Mutating an antibody against a DUF6894 family protein

A leucine in a loop, followed directly by arginine, aspartate and glutamate, is the most distinctive residue of this site. The target is a DUF6894 family protein from Methylobacteriaceae, possibly just one domain of it, and the binder is an antibody Fv. Every structure and binding outcome here comes from a prediction model, and none is measured in the laboratory.

Target sequence: MSRYFFDINDGNLLRDEVGRDLEGGEIMRAEALQVAASLMQAEAGDAKETAFVLTVRNETGGECLRIRLVCQVEDFPAHSA

Starting antibody: VH: QVQLVQSGAEMKKPGSSVKVSCKASGGRIRISYIDWVRQAPGQGLEWMGGITLVLDTTKYAEKFQGRLTITADRATNTAYMELSSLRFEDTAIYYCARMEQNEENLIETYYWGQGTLVTVSS VL: DIVMTQSPLSLPVTPGEPASISCRSNQSLLDNDGKIKLNWYLQRPGQSPQVLIYFASNRQPGVPDRFSGSGSGTDFTLKISRVEAEDVGVYYCMQRLGGRRTFGPGTKVDIK

Predicted complex (target, then binder):
């Protein structure tokens, strides 16, 4: 078990000061991906394009993992009724 | 323009609970850390706890562990604190405060609610 | 637990003169990101607190340059180069290391 911090950046930086205890390696990666997915799901409710970066840090400040998520919407012209 | 608007003043009896709301408008509340800070009459500022809204993680001052619950509702951009087993000493103004940091220039921006007076009396 | 102290607790001042407030912690506030996790706040009479300085020495946008913060490790100073009438109020230092916050007891600044 080690403590990991999940920083989020979408132009405003949230430095995670609380963290969470996780086993490292694949368990930490799975948790990070789950957090990223939950953030994207929450953004979908706003019906807006989304881009953010999730960075996982260990207790000494070392970056362990970075996840970049982008949701872009391309609208096509409406067909005449 | 970010604004934090808190619920109105409350009169409570000892042993009861109080729930104070802090509604954010403007800005990106979901990527914020919200602190709860109180101030008893004539006294200094006392940190109670905080929540990282987007991560839904909380931290509490040891003094309030067990009687303070901090929650948030993303649908309404509102954070809440609930303090139970109220005592006369809990009479105070309760503030919420929000902190953000701009990634590009690393400037931190802080916003404070207007405060909520909670009076505990028999 | 991190303990914060301030001196003086009461500071009568004359407008136009400098003022200095000390803050001390019982352990280093330097974090692993190289930032010193100490903030300074001003609470004017009847108002919510406002931040003046973050990371020990960085002024919040809109804060006049007569306010300056310095220090490292465990000892910190807030200076006002020329006190103005609007600077009256209570000044607090606060540590923010590890997701926790501890305010100092405050320094009340009043006009003589």
């Amino acid at each position: 078990m080690s403590r990991y911090f999940f920083d989020i950046n979408d132009g405003n930086l949230l430095r995670d000061e609380v963290g969470r205890d996780l086993e490292g390696g694949e368990i930490m990666r799975a948790e990070a991906l789950q957090v990223a997915a939950s953030l994207m799901q929450a953004e979908a409710g706003d019906a807006k394009e989304t881009a953010f970066v999730l960075t996982v840090r260990n207790e000494t400040g070392g970056e362990c993992l970075r996840i970049r998520l982008v949701c872009q919407v391309e609208d096509f012209p409406a067909h005449s009724a | 323009q970010v604004q934090l608007v808190q619920s109105g003043a409350e009169m409570k009896k000892p042993g009861s609970s109080v729930k104070v709301s802090c509604k954010a408008s403007g800005g990106r509340i979901r990527i914020s850390y919200i602190d709860w800070v109180r101030q008893a009459p004539g006294q200094g500022l006392e940190w109670m706890g905080g929540i990282t809204l987007v991560l839904d993680t909380t931290k509490y001052a040891e003094k309030f562990q067990g009687r303070l619950t901090i929650t948030a509702d993303r649908a309404t951009n509102t954070a809440y604190m609930e303090l139970s087993s109220l005592r006369f000493e809990d009479t105070a103004i309760y503030y919420c405060a929000r902190m953000e940091q701009n990634e590009e220039n690393l400037i931190e921006t802080y916003y404070w609610g207007q405060g909520t007076l909670v009076t505990v009396s028999s | 637990d991190i303990v914060m102290t301030q001196s003086p607790l009461s500071l009568p001042v004359t407008p136009g003169e400098p003022a200095s407030i000390s803050c001390r912690s019982n352990q280093s506030l330097l974090d692993n990101d190289g930032k010193i996790k100490l903030n300074w706040y001003l609470q004017r009479p009847g108002q919510s607190p406002q931040v003046l300085i973050y990371f020990a020495s960085n002024r919040q946008p809109g804060v006049p340059d007569r306010f300056s913060g310095s220090g490292s490790g465990t000892d910190f100073t807030l200076k006002i180069s020329r006190v103005e009438a609007e600077d009256v109020g209570v000044y607090y230092c606060m540590q923010r290391l590890g997701g926790r916050r501890t305010f100092g007891p405050g320094t009340k600044v009043d006009i003589k």

Antibody residues are marked HC (heavy chain) or LC (light chain), and unmarked residues are the target's. Numbering is sequential along each chain. Each mutant is made from the best design so far and compared with it, and its mutations are kept only if it comes out ahead.

1. Q: HC Thr57 in CDR-H2 grazes the target's Val18 and Arg20, and LC Gly99 in CDR-L3 grazes Glu17. What comes of mutating HC threonine 57 to tyrosine and LC glycine 99 to histidine? A: The prediction is about level, so the starting design stays. Both rings rest on Val18, and the tyrosine hydrogen-bonds to Asp16 and the Gly19 backbone. Losses elsewhere, including HC Ile31 against Leu14, may offset these gains.

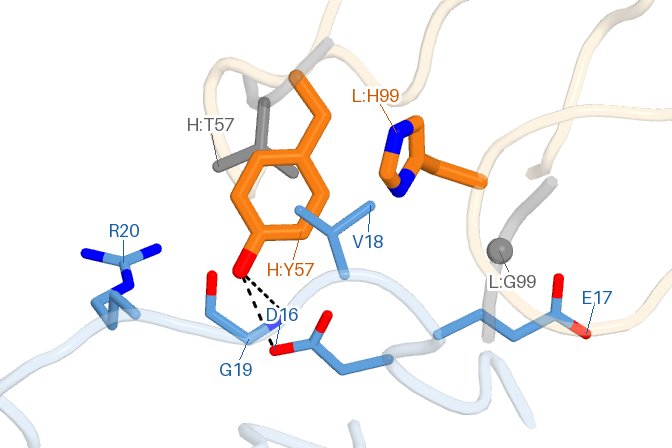
HC threonine 57 to tyrosine and LC glycine 99 to histidine near Asp16 through Arg20, with old side chains gray, new ones orange and target residues blue. The close-ups each come from a single predicted structure, whose polar contacts are dashed; the text goes by what most predictions agree on, which may be fewer bonds.

2. Q: HC Leu55 in CDR-H2 lies against Phe6, Ile8, Leu14 and Asp16. How does HC leucine 55 to valine fare? A: It is less likely to bind, by the model, which cannot place the antibody reliably. Valine is also nonpolar but shorter and branched nearer the backbone, so it probably fits this largely hydrophobic patch less well.

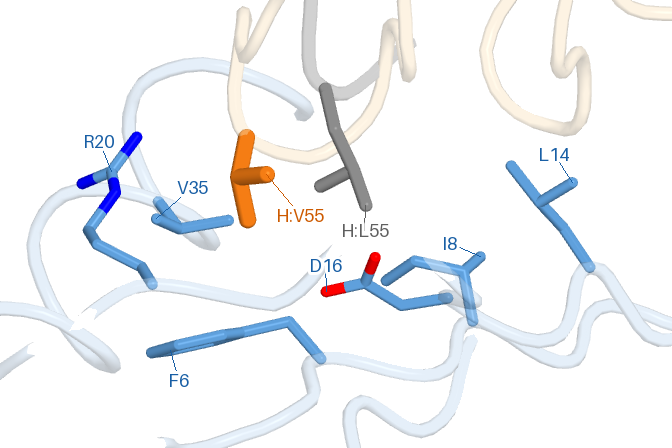
HC leucine 55 to valine, with Phe6, Ile8, Leu14 and Asp16.

3. Q: HC Arg28 in CDR-H1 forms a salt bridge with Asp10, and HC Leu55 covers that same patch. What about HC arginine 28 to histidine with HC leucine 55 to asparagine? A: This mutant falls far behind in the prediction, and its placement is again uncertain. A mostly uncharged histidine is a weak partner for aspartate, and a polar amide suits nonpolar neighbors poorly. Either mutation could be responsible.

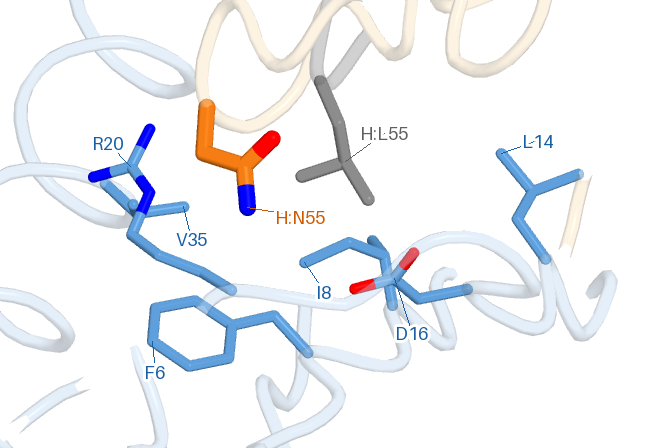
HC leucine 55 to asparagine, with Phe6, Ile8 and Leu14.

4. Q: HC Glu103 in CDR-H3 hydrogen-bonds to Asn9 and the Gly11 backbone, while LC Asp31 and LC Arg96 form salt bridges with Arg15 and Glu17, respectively. What follows from HC glutamate 103 to histidine, LC aspartate 31 to serine and LC arginine 96 to tyrosine? A: The result is a poorer predicted binder that sits differently on the target. The histidine only brushes Leu13, neither new LC residue holds a contact, and LC Arg101 also loses Glu17. Giving up these polar anchors together plausibly lets the antibody shift.

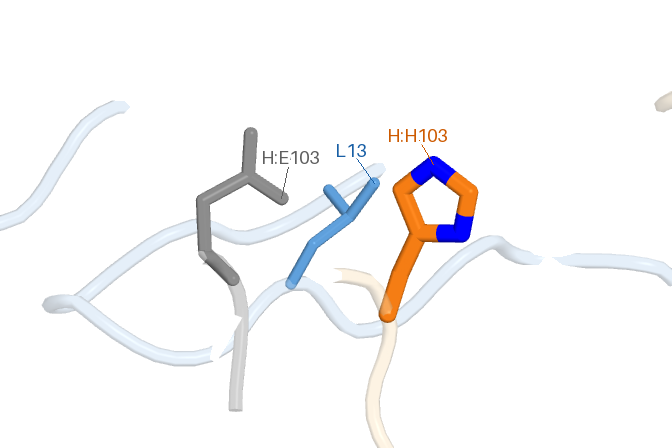
HC glutamate 103 to histidine near Leu13, with the old binder overlaid on the new pose.

5. Q: HC Thr57 lightly touches Val18 and Arg20, LC Asn32 hydrogen-bonds to Arg15 and the Glu59 backbone, and LC Gly98 skims Glu17. What happens with HC threonine 57 to arginine, LC asparagine 32 to leucine and LC glycine 98 to asparagine? A: Predicted binding is about the same. The arginine gains a salt bridge with Asp16 but approaches the like-charged Arg20. The leucine gives up the hydrogen bonds, and the new asparagine just reaches Val18. Gains and losses may cancel.

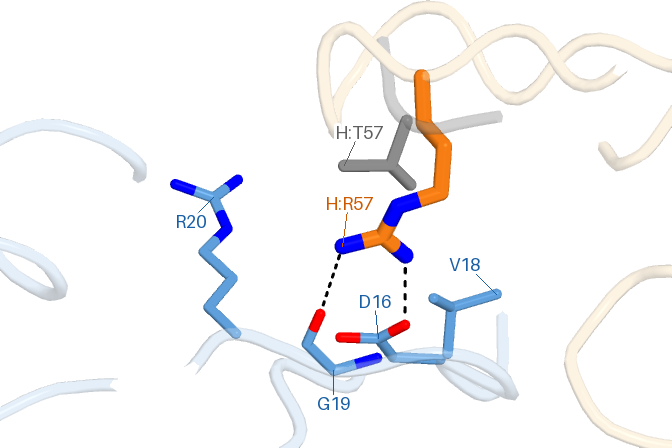
HC threonine 57 to arginine, with Asp16, Val18 and Arg20.

6. Q: HC Asn102 in CDR-H3 makes only glancing contact with Gly11 and Asn12. What does HC asparagine 102 to aspartate do? A: The model sees no real difference. The aspartate has no lasting contact, which suggests that the asparagine contributes little and the added charge finds no partner.

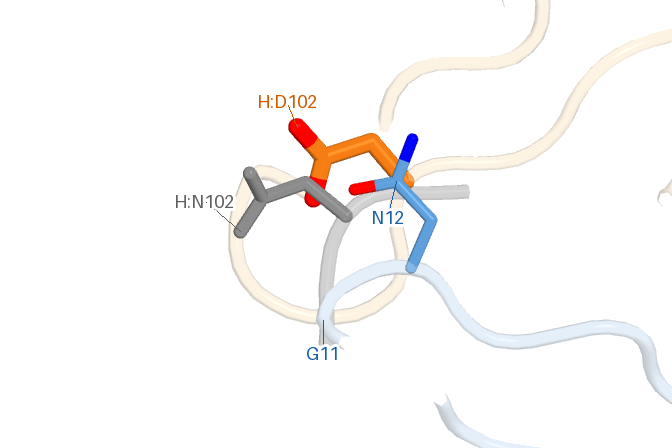
HC asparagine 102 to aspartate, with Gly11 and Asn12.

7. Q: HC Glu100 in CDR-H3 brushes Asn12. What is the effect of reversing its charge, HC glutamate 100 to lysine? A: The mutant comes out about even in the prediction. Lysine settles against Asn12, while LC Asn32 loses its hydrogen bond to Arg15. With a neutral amide as its neighbor, this position seems indifferent to the sign of the charge.

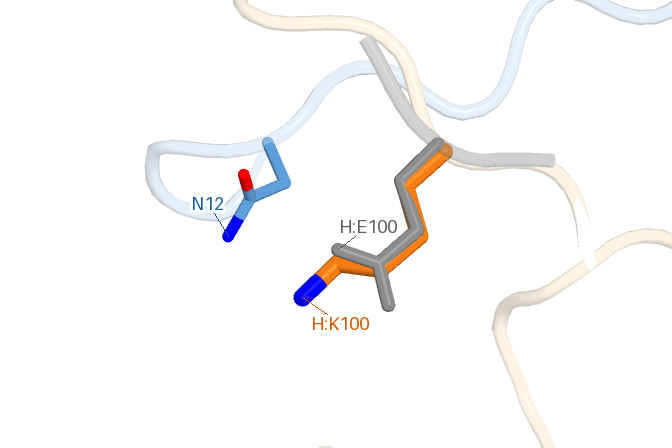
HC glutamate 100 to lysine, beside Asn12.

8. Q: HC Arg30 in CDR-H1 forms a salt bridge with Glu43 on a target helix. How does HC arginine 30 to tyrosine compare? A: It is a better predicted binder and becomes the best design so far. The ring lies against Leu39 and Ala42, and the HC Leu55 backbone gains a hydrogen bond to Arg20. Covering the helix's nonpolar face is probably worth more than a salt bridge that competes with water.

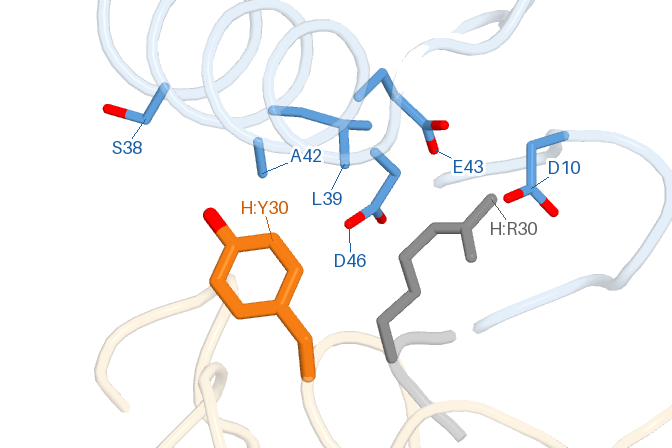
HC arginine 30 to tyrosine, with Leu39, Ala42 and Glu43.

9. Q: In this design, HC Ile31 in CDR-H1 rests on Ile8. Where does HC isoleucine 31 to leucine lead? A: Predicted binding hardly moves, so the isoleucine stays. Leucine makes light contact with Ile8, Asp10, Leu14, Leu39 and Glu43. The two isomers appear to serve about equally here.

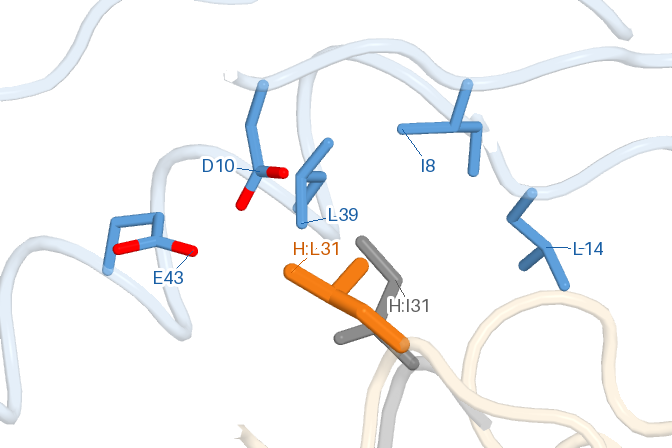
HC isoleucine 31 to leucine, with Ile8, Asp10, Leu14, Leu39 and Glu43.

10. Q: HC Ser32 in CDR-H1 grazes Leu14. What about HC serine 32 to glycine? A: By the model, this mutant is about as likely to bind. Glycine keeps the same faint contact, so the serine hydroxyl apparently adds little.

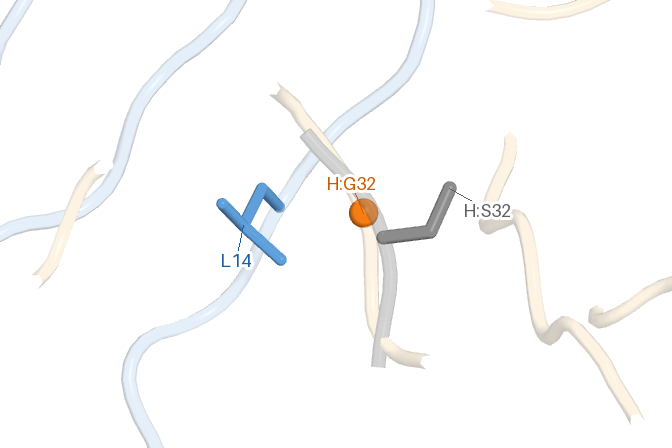
HC serine 32 to glycine, beside Leu14.

11. Q: HC Leu55 now lies against Asp16 with its backbone bonded to Arg20, while HC Thr57 and HC Lys59 rest on Val18. What comes of HC leucine 55 to phenylalanine, HC threonine 57 to methionine and HC lysine 59 to histidine? A: The combination is computed to be unfavorable. Phenylalanine reaches Phe6, Ile8, Leu14 and Asp16, and the other two still touch Val18. However, the Arg20 bond disappears, as does a backbone hydrogen bond between LC Gly99 and Glu17. Extra bulk may disturb the fit, though no single mutation can be blamed.

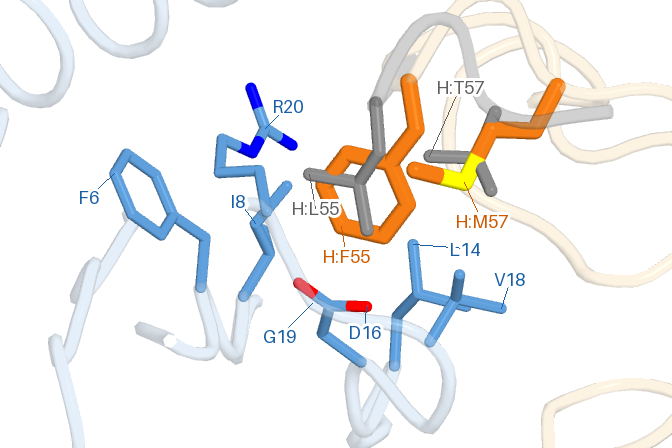
HC leucine 55 to phenylalanine and HC threonine 57 to methionine, with Phe6, Ile8, Leu14, Asp16 and Val18.

12. Q: HC Val54 in CDR-H2 sits against Ile8 and Leu39. How does HC valine 54 to glutamate fare? A: It comes out behind in the prediction. Glutamate keeps Leu39 but loses Ile8, and HC Tyr30 leaves Ala42. The likely cost is placing a charge among hydrocarbon side chains, which cannot replace the water it sheds.

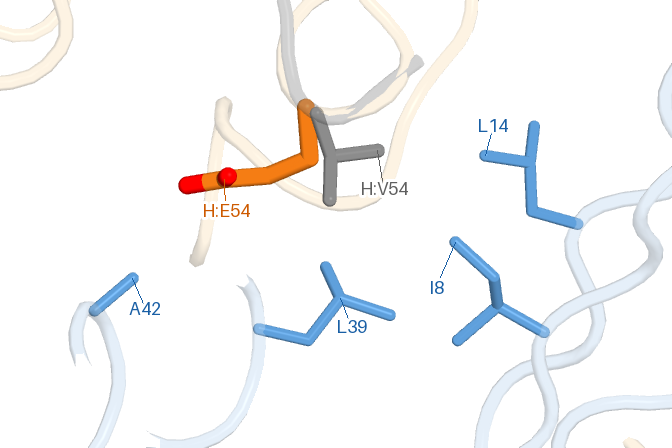
HC valine 54 to glutamate, with Ile8, Leu14, Leu39 and Ala42.

13. Q: HC Thr52 in CDR-H2 touches Leu14, and LC Arg96 and LC Arg101 in CDR-L3 form salt bridges with Glu17. What happens with HC threonine 52 to isoleucine, LC arginine 96 to histidine and LC arginine 101 to isoleucine? A: The model finds this mutant less likely to bind. HC Ile52 meets Asp16 instead of Leu14, and neither new LC residue engages the target. Glu17 loses its positive partners and its bond to LC Gly99, and now lies near the like-charged LC Asp31. That is a plausible cause, although the HC mutation may contribute.

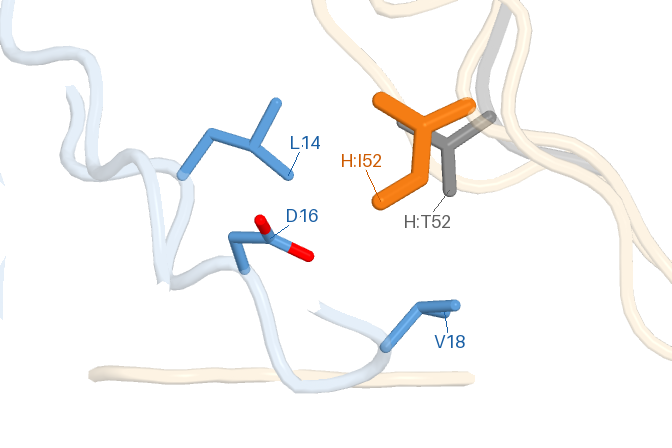
HC threonine 52 to isoleucine, with Leu14, Asp16 and Val18.

14. Q: HC Gln101 lies against Leu13, bonded backbone to backbone, and HC Glu103 hydrogen-bonds to Asn9. What follows from HC glutamine 101 to isoleucine with HC glutamate 103 to alanine? A: The pair is computed to be favorable and is carried forward. Isoleucine keeps both kinds of contact with Leu13. Alanine gives up Asn9 but nestles against Gly11 and Asn12, forming a backbone hydrogen bond with Gly11, and HC Glu100 gains a hydrogen bond to Asn12. A nonpolar partner for Leu13 and a small residue beside the loop may both help, but their shares cannot be separated.

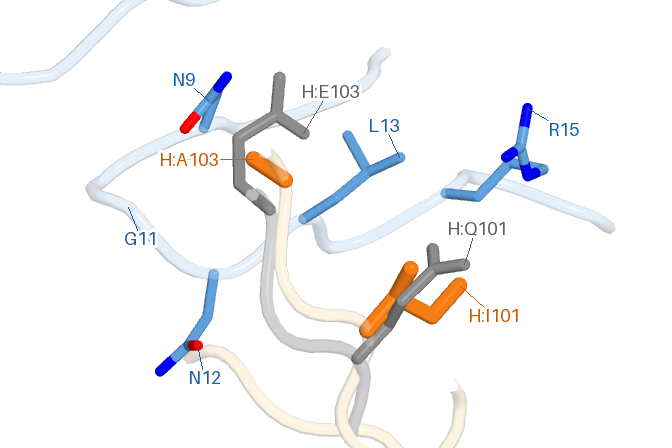
HC glutamine 101 to isoleucine and HC glutamate 103 to alanine, with Asn9, Gly11, Asn12 and Leu13.

15. Q: HC Ile31 now skims Asp10, Leu14 and Leu39, and HC Ser32 skims Leu14. HC Tyr33 lies against Leu14 and Glu17 and hydrogen-bonds to the backbone of Arg15 and Glu17. What about HC isoleucine 31 to leucine, HC serine 32 to histidine and HC tyrosine 33 to arginine? A: This mutant is more likely to bind, by the model, and all three mutations are kept. Leucine reaches Phe52, histidine hydrogen-bonds to Asn12, and the HC Ile101 backbone also bonds to Asn12. Arginine only brushes Leu14 and Glu17. The closer hold on Asn12 may outweigh the tyrosine's lost bonds. The leucine alone makes no difference in mutant 9, so any benefit from it probably depends on its new surroundings.

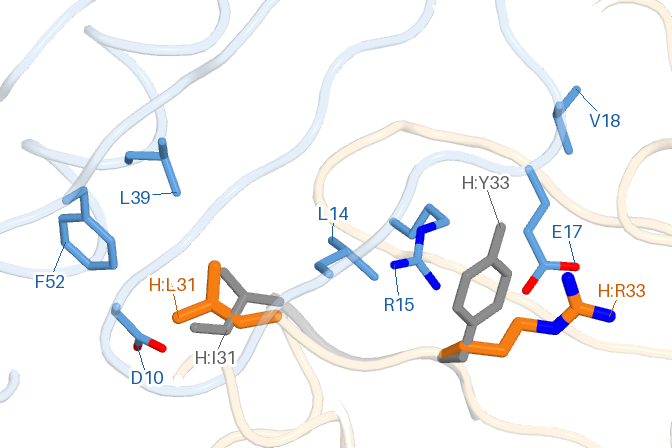
HC isoleucine 31 to leucine and HC tyrosine 33 to arginine, with Leu14, Arg15, Glu17 and Phe52.

16. Q: HC Glu108 in CDR-H3 forms a salt bridge with Arg15 in the best design so far. What does HC glutamate 108 to tyrosine do? A: It yields a poorer predicted binder. Tyrosine makes no stable contact, and HC Ile101 loses its bond to Asn12. LC Asp33 pairs with Arg15 instead, apparently without making up the loss. Unlike the tyrosine of mutant 8, this one gains no nonpolar surface in exchange for the salt bridge.

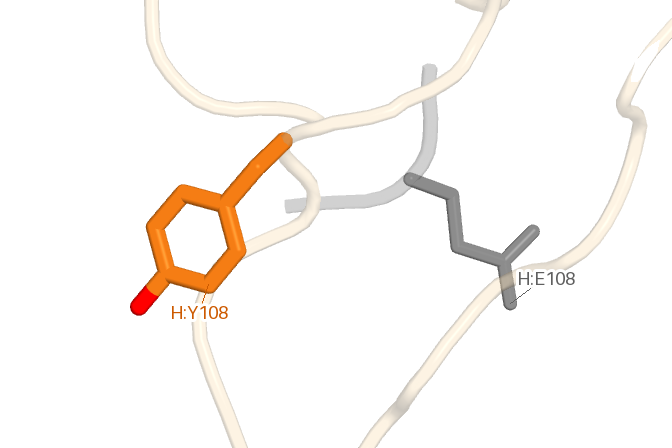
HC glutamate 108 to tyrosine, with the old binder overlaid on the new pose and no target residue near enough to show.

17. Q: HC Val54 still sits against Ile8 and Leu39. How does HC valine 54 to alanine compare? A: The prediction is essentially unchanged, and valine stays. Alanine touches Ile8, Leu14 and Leu39 only lightly, but HC Leu31 now reaches Ile8, which may compensate. Set beside mutant 12, this suggests that the position tolerates shrinking better than it tolerates a negative charge.

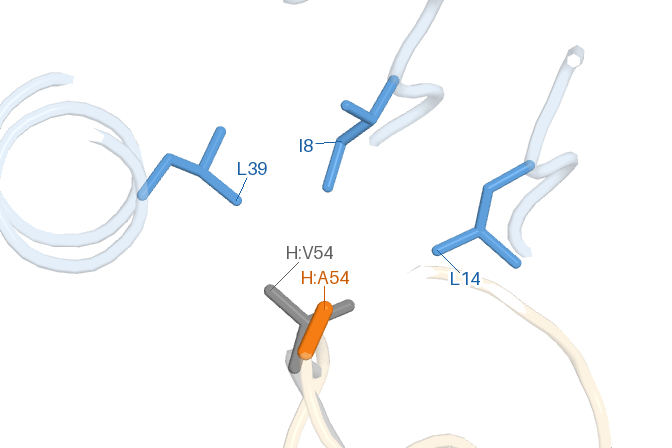
HC valine 54 to alanine, with Ile8, Leu14 and Leu39.

18. Q: HC Thr52 touches Leu14, HC Asn102 grazes Gly11, and HC Ala103 sits against Gly11, bonded backbone to backbone. What comes of HC threonine 52 to leucine, HC asparagine 102 to tyrosine and HC alanine 103 to leucine? A: The mutant is far less likely to bind, by the model. HC Leu52 keeps Leu14 and the tyrosine spreads over Asn12, Leu13 and Leu14, but HC Leu103 comes away from the target. HC Ile101 loses its bond to Asn12, and HC Leu55 leaves Leu14. The larger side chains together probably crowd out the close fit to the loop.

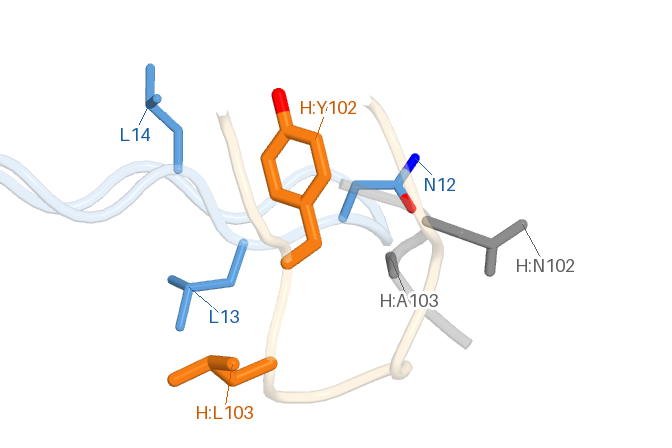
HC asparagine 102 to tyrosine and HC alanine 103 to leucine near Asn12, Leu13 and Leu14, with the old binder overlaid on the new pose.

The best design overall is mutant 15, which also carries the mutations of mutants 8 and 14. It differs from the start at HC Tyr30, HC Leu31, HC His32, HC Arg33, HC Ile101 and HC Ala103. It is a far better predicted binder than the starting antibody, and the model is confident of its interface.

Final antibody: VH: QVQLVQSGAEMKKPGSSVKVSCKASGGRIYLHRIDWVRQAPGQGLEWMGGITLVLDTTKYAEKFQGRLTITADRATNTAYMELSSLRFEDTAIYYCARMEINAENLIETYYWGQGTLVTVSS VL: DIVMTQSPLSLPVTPGEPASISCRSNQSLLDNDGKIKLNWYLQRPGQSPQVLIYFASNRQPGVPDRFSGSGSGTDFTLKISRVEAEDVGVYYCMQRLGGRRTFGPGTKVDIK

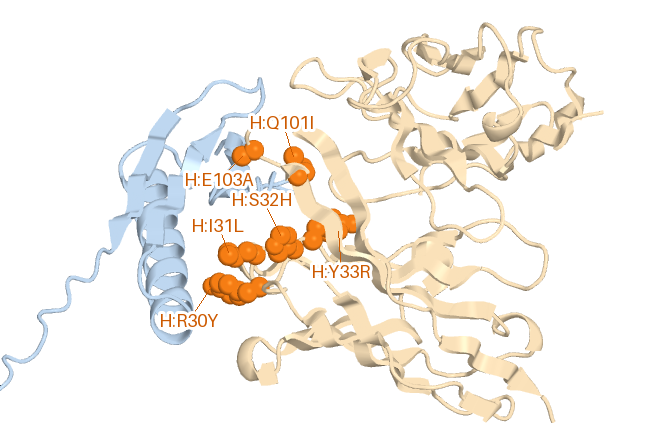
The whole final complex, with the target pale blue, the binder pale orange and side chains that differ from the start as orange spheres.

What does this target want from a binder? The predictions favor nonpolar cover for the surface formed by Ile8, Leu14, Leu39 and Ala42: leucine at HC 55, a small nonpolar residue at HC 54 and tyrosine at HC 30. Along the loop from Gly11 to Leu13, they favor a close fit with backbone hydrogen bonds. Isoleucine at HC 101 and alanine at HC 103 provide it, with histidine at HC 32 bonding to Asn12, though these are tested only in combinations.

The favored designs also keep opposite charges facing the target's: HC Glu108 for Arg15, LC Arg96 and LC Arg101 for Glu17, and HC Arg28 for Asp10 and Glu43. Of these, only the glutamate is tested alone.

The predictions disfavor shortening HC Leu55 to valine, putting a negative charge at HC 54 and trading HC Glu108 for tyrosine. With less certainty, they also disfavor larger residues at HC 52, bulky rings or leucine at HC 103, and removing the arginines around Glu17. Added contacts near Val18 bring no predicted gain in the combinations tried.